Target, cytochrome c from a Chitinophagaceae bacterium: MRFFYSIAISVVMISCNNSSGKQAGNKINPNIDAAGLYSMHCASCHKCDIDFTGPSLKGAADRWKDPELMYEFIRNPISVIQKDSYAAELQKKYKTVMIPSMLSREEIDAVLDYCNNQ

Starting nanobody, numbered sequentially along its chain: EVQLVESGGGLVQPGGSLRLSCAASGRTDGVLYAGWYRQAPGKGRELVAGISVRGGYTGYADSVKGRFTISRDNAKNTLYLQMNSLRPEDTAVYYCAFYARRTVGGGVEIYLYWGQGTLVTVSS

Here is the predicted structure of the unmutated complex.
């Protein structure tokens, strides 16, 4: 009398790095620790899904008309508040000054992609 | 009320070095981030270097990376900027800034405090 089987339930991990081939749509560097960067630079004031001390980060890139201003804002908020109405409205709404994050464009893209998937 | 006082500016030749200091006094509790800004004539104020209080993470503008070093003396509440290999385009008034968390009414706000500035002139 013999028994087997455990039915092995294989959880297939779909890897997004399988040479997604064509235009991957996002230029995300997989070697960047996006969760770590978010934790170190953003999490004290931002949540990914909900507003907190600052606005939620999910969908943040789509809220900027000019993506270049978004990158500049993250690195130097004071300069952009003085010249962009959307940035000025954010400061009025949240009634606080955003602390600069001197991240590269690649690092910013990685953090926002991370929050988009949370 | 926090007071910030910069020192160390002056006239220096290209290739020279200067060390800026920013002494903080008064209500120095709650500081989360400190940085050096500069403003050249006719230009906006730009962040050139910053340091987080928690973890000591530093960041630099591309134009100064490798030449400038920000550091902080926690015991003295003093912020430093070591400026090496100075170029004429580094000529500006340099300001230190402290970002501090304050509880106001029923909320928390980040306040930005500025020093009066110190002039750096890089000229032959």
């Amino acid at each position: 009398m013999r028994f087997f089987y455990s039915i092995a339930i294989s959880v297939v991990m779909i890897s997004c790095n399988n040479s997604s081939g064509k235009q991957a749509g996002n230029k995300i560097n997989p070697n960047i620790d996006a969760a770590g960067l978010y934790s170190m630079h953003c999490a004290s004031c931002h949540k990914c899904d909900i507003d907190f001390t600052g606005p939620s980060l999910k969908g943040a890139a789509d809220r900027w008309k000019d993506p270049e201003l978004m990158y500049e804002f993250i690195r130097n908020p004071i300069s952009v508040i003085q010249k962009d109405s959307y940035a000025a409205e954010l400061q009025k709404k949240y009634k606080t000054v955003m602390i600069p994050s001197m991240l590269s464009r690649e690092e910013i893209d990685a953090v926002l992609d991370y929050c988009n998937n949370q | 009320e926090v007071q910030l006082v910069e020192s160390g500016g002056g006239l220096v030749q290209p290739g020279g070095s200067l060390r800026l200091s920013c002494a903080a006094s008064g209500r120095t509790d709650g500081v989360l981030y400190a940085g050096w800004y500069r403003q050249a004539p006719g230009k906006g104020r730009e962040l050139v270097a910053g340091i987080s209080v928690r973890g000591g993470y530093t960041g630099y503008a591309d134009s100064v990376k490798g030449r400038f070093t920000i550091s902080r003396d926690n015991a003295k509440n003093t912020l430093y900027l070591q400026m090496n290999s100075l170029r004429p385009e580094d000529t500006a008034v340099y300001y230190c800034a402290f970002y501090a968390r304050r509880t106001v009414g029923g909320g928390v706000e980040i306040y930005l405090y500025w020093g009066q500035g110190t002039l750096v002139t890089v000229s032959s």

All structures and outcomes here are computed predictions, untested by experiment.

## Trial 1: positions 59, 108 and 110

The binder receives p.Gly59Gln, p.Val108His and p.Ile110Leu. Beforehand, its Gly59 in CDR2 grazes target Met102. In CDR3, Val108 has no steady partner, while Ile110 rests on target Ile99 and hydrogen-bonds through its backbone to target Thr96. Do these edits favour binding or disfavour it?

They are predicted to favour it, and the variant becomes the current lead. In a shifted pose, Gln59 hydrogen-bonds to the target backbone at Pro100 and Met102. His108 meets target Phe52, with its backbone bonded to target Thr53, and Leu110 keeps the old contacts while also leaning on Thr96. The new hydrogen bonds may outweigh packing lost at binder Leu32 and Tyr99, but no single edit can take the credit.

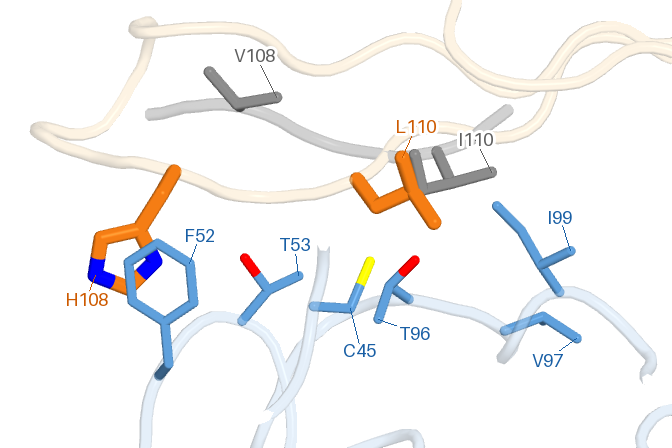
Edits p.Ile110Leu and p.Val108His, with old side chains gray, new ones orange, and target residues including Phe52, Thr53, Thr96 and Ile99 blue. In every panel, a dashed line is a polar contact in that particular model; the text counts only contacts that most of the models share.

## Trial 2: positions 33, 108 and 110

Binder Tyr33, in CDR1, and Leu110 both touch target Ile99, and His108 lies against target Phe52. Is complex formation favoured or disfavoured by p.Tyr33Val, p.His108Val and p.Leu110Pro?

Strongly disfavoured, in the prediction, and the edits are dropped. No reliable pose emerges. Lost aromatic surface or proline's constraint on the backbone could be responsible.

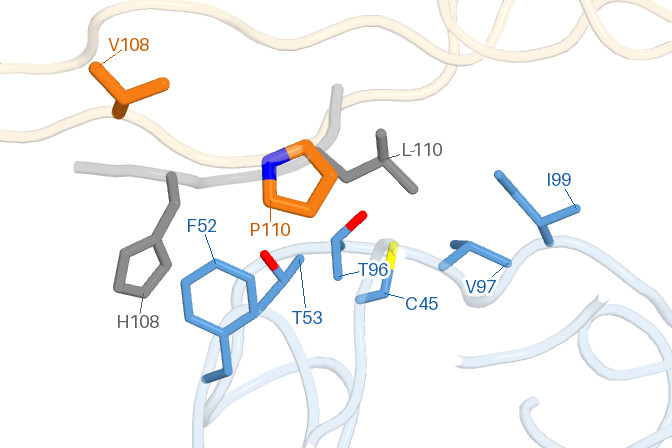
Edits p.Leu110Pro and p.His108Val laid onto the earlier pose, near target Phe52, Thr53, Thr96 and Ile99.

## Trial 3: position 103

Binder Thr103, in CDR3, makes no lasting contact with the target. Does the p.Thr103Glu variant bind more tightly or more loosely than the current lead?

Neither; it is expected to bind about as well, and threonine stays. Glutamate also finds no partner, which probably explains why its charge matters little.

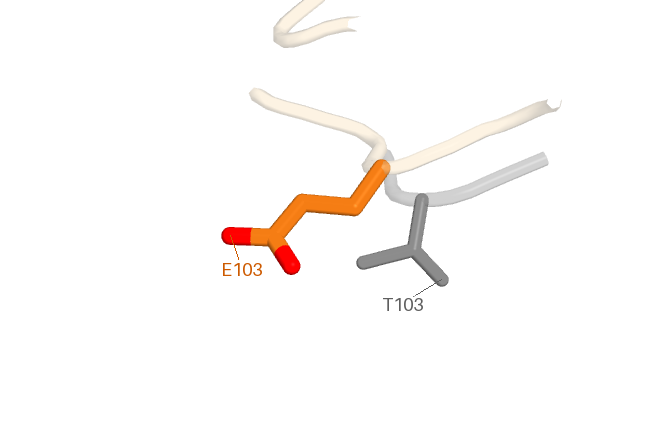
Edit p.Thr103Glu, with no target residue near enough to draw.

## Trial 4: positions 59, 108 and 109

Binder Gln59 bonds to the target backbone, His108 engages target Phe52 and Thr53, and Glu109 in CDR3 brushes target Lys95. Do p.Gln59Leu, p.His108Tyr and p.Glu109Gln favour binding or disfavour it?

They disfavour predicted binding and are set aside. Leu59 and Tyr108 still lie against the target, but the hydrogen bonds at both positions disappear; leucine's side chain cannot make any. New bonds from Gln109 to the target backbone at Tyr94 and Lys95, and extra packing elsewhere, apparently do not compensate.

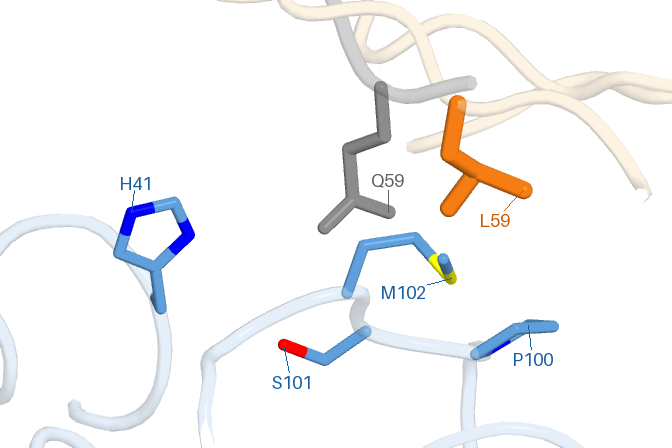
Edit p.Gln59Leu beside target His41, Pro100, Ser101 and Met102.

## Trial 5: position 99

Binder Tyr99, in CDR3, sits against target Ile99. Is complex formation favoured or disfavoured by p.Tyr99Pro?

It is computed to be heavily disfavoured, so tyrosine stays. The binder can no longer be placed with confidence. Proline removes both an aromatic ring and a backbone NH, so it may cost packing and distort the base of CDR3.

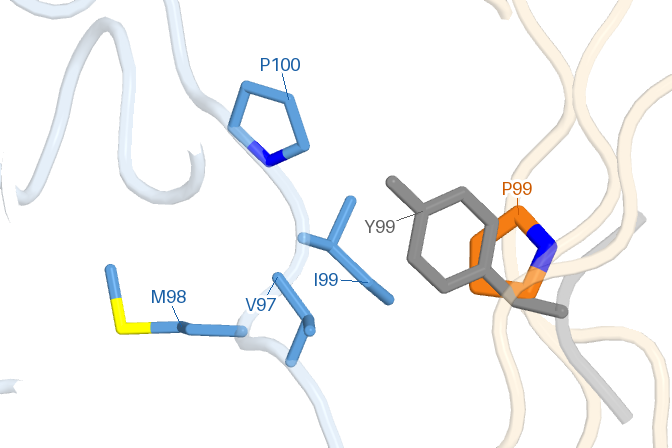
Edit p.Tyr99Pro beside target Val97, Met98, Ile99 and Pro100.

## Trial 6: positions 30, 55, 109 and 111

Binder Gly30 in CDR1 and Gly55 in CDR2 have no steady partners. In CDR3, Glu109 and Tyr111 just reach target Lys95 and Thr96, respectively. With p.Gly30Ser, p.Gly55Ser, p.Glu109Arg and p.Tyr111Glu, is binding tighter or looser?

Tighter, as modelled, and this becomes the current lead. Arg109 lies along target Lys95 and Thr96 and bonds to the backbone of target Tyr94. Glu111 skims target Val97, and neither serine engages. The pose shifts: binder Asp62 forms a salt bridge with target Arg75, and Tyr99 regains target Val97 and Pro100, while binder Arg101 and His108 lose hydrogen bonds. The gain may reflect arginine's reach, the new seating or both.

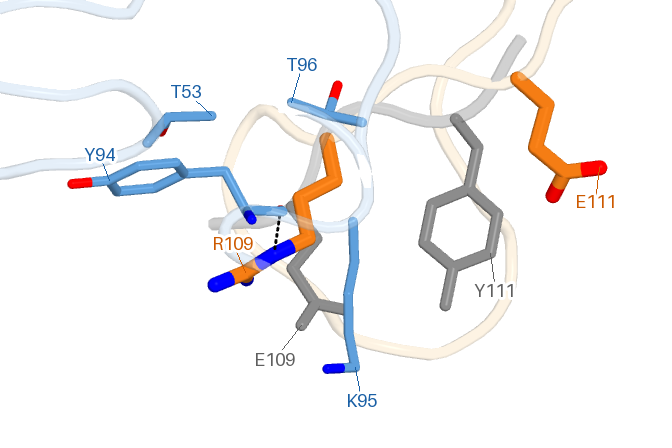
Edits p.Glu109Arg and p.Tyr111Glu near target Thr53, Tyr94, Lys95 and Thr96.

## Trial 7: position 110

Binder Leu110 contacts target Ile99, and its backbone bonds to target Thr96. Does p.Leu110Pro alone favour binding or disfavour it?

It sharply disfavours predicted binding and is discarded. No dependable pose is found. Proline lacks a backbone NH and leucine's reach, so it plausibly disrupts both interactions. This edit could have been enough to cause the result of trial 2.

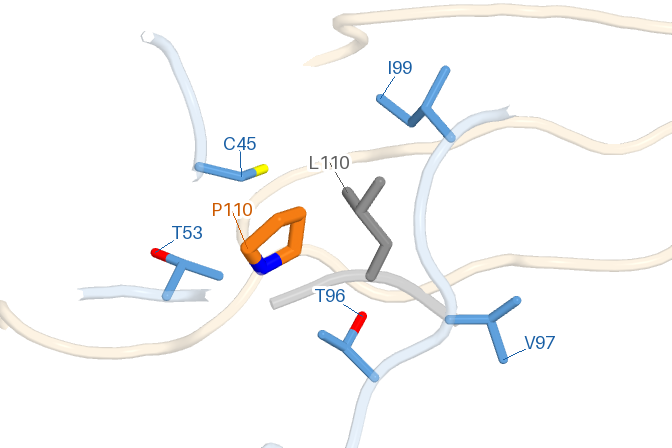
Edit p.Leu110Pro near target Thr96, Val97 and Ile99.

## Trial 8: positions 33, 99 and 112

Binder Tyr33 and Tyr99 cover target Ile99 and Pro100, with Tyr99 also reaching Val97. Binder Leu112, in CDR3, meets target Ile78 and Val97. Is complex formation favoured or disfavoured by p.Tyr33Val, p.Tyr99Phe and p.Leu112Ala?

Greatly disfavoured, by prediction, so the current lead stands. The pose is too uncertain to read. Shrinking positions 33 and 112 probably uncovers hydrophobic target surface, though the lost hydroxyl at 99 may also matter.

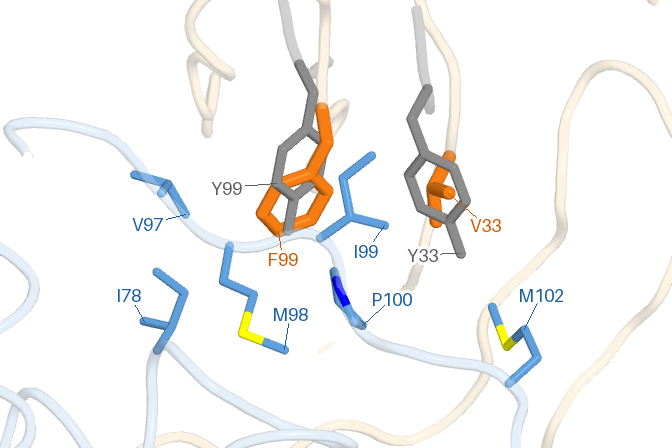
Edits p.Tyr99Phe and p.Tyr33Val near target Ile78, Val97, Ile99 and Pro100.

## Trial 9: position 108

Binder His108 now rests on target Phe52 and Thr53. Does the p.His108Gly variant hold the target more tightly or more loosely?

Neither; modelled binding is about the same, and histidine is retained. Glycine only brushes target Cys45 and Thr53. The ring's packing may contribute little, or added flexibility may offset its loss.

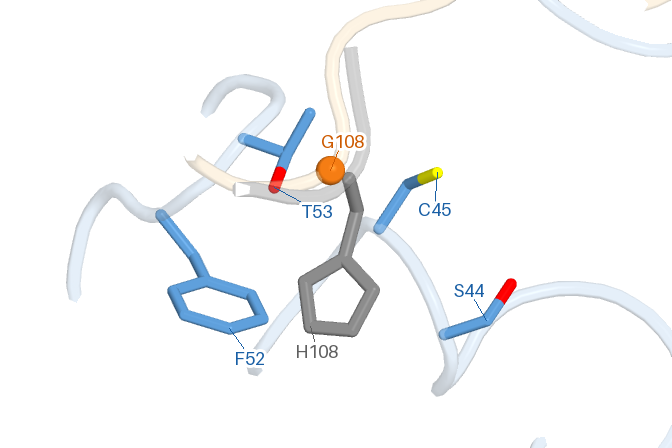
Edit p.His108Gly beside target Ser44, Cys45, Phe52 and Thr53.

## Trial 10: position 32

Binder Leu32, in CDR1, touches target Ile99 in the starting design but has no steady contact in the current lead. Does p.Leu32Val favour binding or disfavour it?

It is predicted to favour it and is carried forward. Valine only grazes target Ile99, so its contacts do not explain the gain.

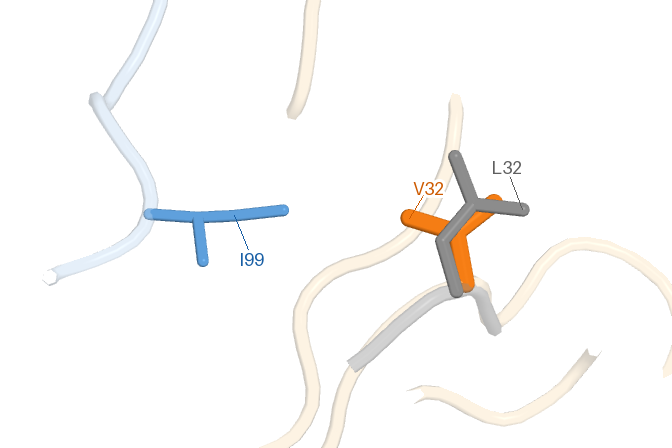
Edit p.Leu32Val beside target Ile99.

## Trial 11: positions 33, 99 and 110

Binder Tyr33, Tyr99 and Leu110 all meet target Ile99, and the Leu110 backbone now bonds to target Val97 as well as Thr96. Is complex formation favoured or disfavoured by p.Tyr33Lys, p.Tyr99Trp and p.Leu110Tyr?

The prediction is strongly against it, and none of the edits is kept. No trustworthy arrangement appears. Lysine may bring charge onto a nonpolar patch, and the bulkier rings may crowd it.

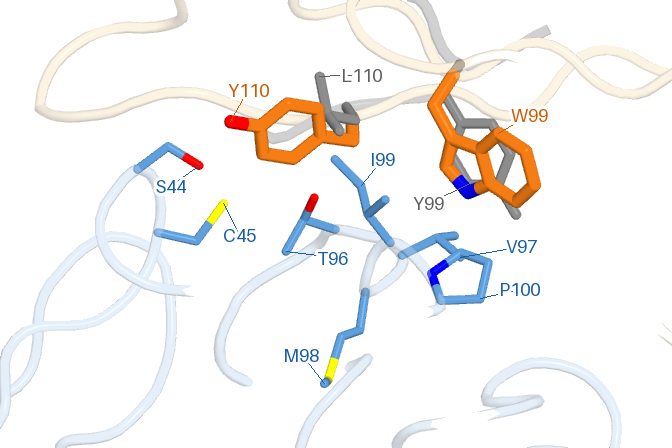
Edits p.Leu110Tyr and p.Tyr99Trp near target Thr96, Val97, Ile99 and Pro100.

## Trial 12: position 109

In the current lead, binder Arg109 lies against target Lys95 and Thr96, without its earlier bond to Tyr94. Does p.Arg109Lys make binding tighter or looser?

Neither; expected binding is much the same, so arginine stays. Lysine touches target Thr96 and bonds to the backbone of target Tyr94, suggesting that either long, positive side chain serves here.

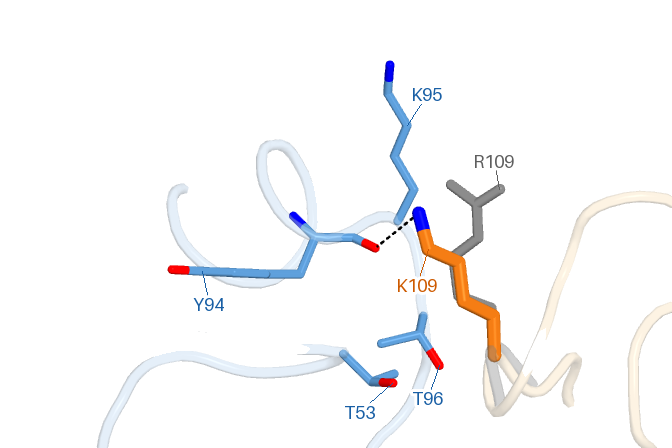
Edit p.Arg109Lys beside target Thr53, Tyr94, Lys95 and Thr96.

## Trial 13: positions 33, 57, 102 and 112

Binder Tyr33 covers target Ile99 and Pro100, and Tyr57 in CDR2 leans on target Met40 and His41. In CDR3, Arg102 bonds to the backbone of target Lys95, and Leu112 meets target Ile78 and Val97. Do p.Tyr33Phe, p.Tyr57Phe, p.Arg102Leu and p.Leu112Tyr favour binding or disfavour it?

They disfavour computed binding by a wide margin and are dropped. Without a credible pose, the cause stays open: missing hydroxyls, the lost arginine bond and crowding at 112 are all candidates.

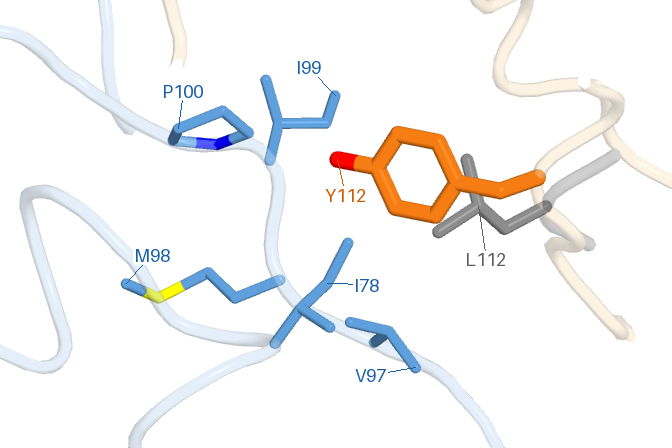
Edit p.Leu112Tyr near target Ile78, Val97, Ile99 and Pro100.

## Trial 14: position 110

Binder Leu110 holds target Thr96 and Val97 through its backbone and Ile99 through its side chain. Is complex formation favoured or disfavoured by p.Leu110Val?

Disfavoured, as modelled, so leucine stays. Valine preserves the backbone bonds but loses target Ile99. Binder Arg102 also loses its hydrogen bond, and His108 its packing. Valine seems too short here, whereas both leucine and the original isoleucine reach Ile99.

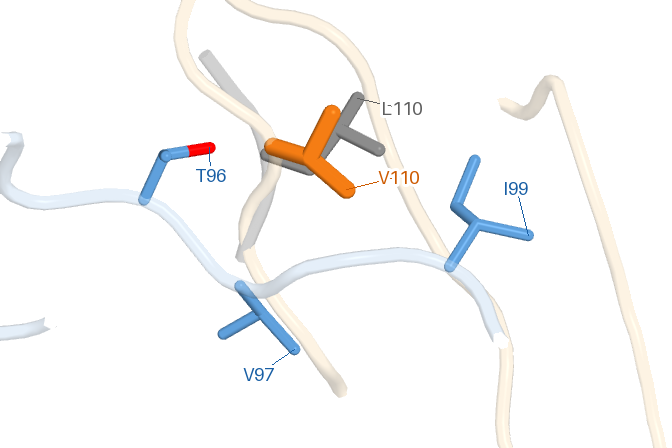
Edit p.Leu110Val beside target Thr96, Val97 and Ile99.

## Trial 15: positions 57, 99, 109 and 112

Binder Tyr57 touches target Met40 and His41, and Tyr99 spans target Val97, Ile99 and Pro100. Binder Arg109 adjoins target Lys95 and Thr96, and Leu112 meets target Ile78 and Val97. With p.Tyr57Gly, p.Tyr99Thr, p.Arg109Lys and p.Leu112Ile, does the variant bind more tightly or more loosely?

Far more loosely, in the prediction, and the current lead is unchanged. Gly57 loses contact, Thr99 scarcely reaches the target, and Ile112 keeps only target Val97. Despite some new contacts elsewhere, binder Gln59 loses its hydrogen bonds and Leu47 leaves target Met102. Since p.Arg109Lys alone is about neutral, lost packing at the other edited positions is the likelier cause.

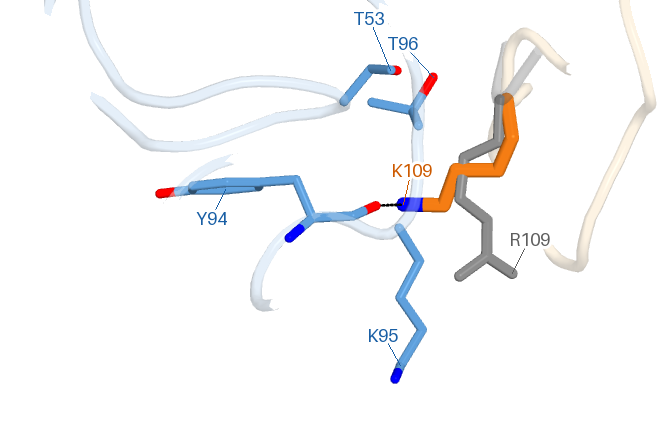
Edit p.Arg109Lys near target Thr53, Tyr94, Lys95 and Thr96.

## What this target wants

The best design comes from trial 10. It combines the edits of trials 1, 6 and 10 and is predicted to bind far better than the starting nanobody.

Final sequence: EVQLVESGGGLVQPGGSLRLSCAASGRTDSVVYAGWYRQAPGKGRELVAGISVRSGYTQYADSVKGRFTISRDNAKNTLYLQMNSLRPEDTAVYYCAFYARRTVGGGHRLELYWGQGTLVTVSS

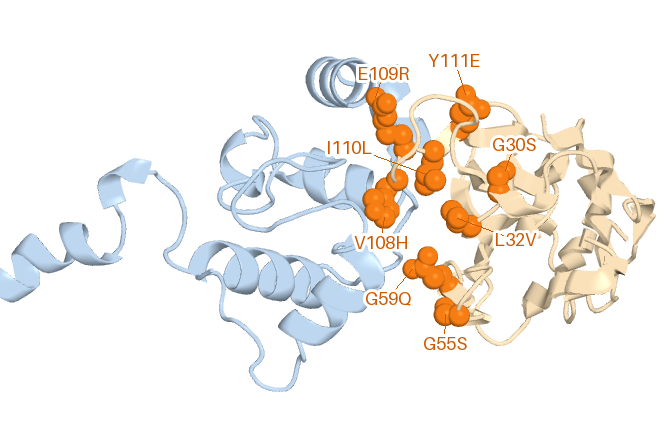
The whole final complex, with the target pale blue, the binder pale orange, and side chains that differ from the start as orange spheres.

The predictions favour hydrophobic cover over the target loop bearing Val97, Ile99 and Pro100, supplied by binder tyrosines at 33 and 99 and leucines at 110 and 112. Single edits support the importance of 99 and 110, while 33 and 112 change only in combinations. The same caution applies to binder Tyr57, whose ring meets the target helix at Met40 and His41. In the unedited framework, Tyr37 and Trp114 cover target Ile78, and Leu47 covers target Pro100 and Met102.

Around this patch, the predictions favour hydrogen bonds to the target backbone, made by binder Gln59, Arg102 and the main chain of Leu110. Arginine and lysine serve about equally at binder position 109, while 103 tolerates glutamate and 108 tolerates glycine.

They argue against proline at binder positions 99 and 110, against shortening 110 to valine, and against combinations that shrink, enlarge or charge the side chains covering the target's hydrophobic patch.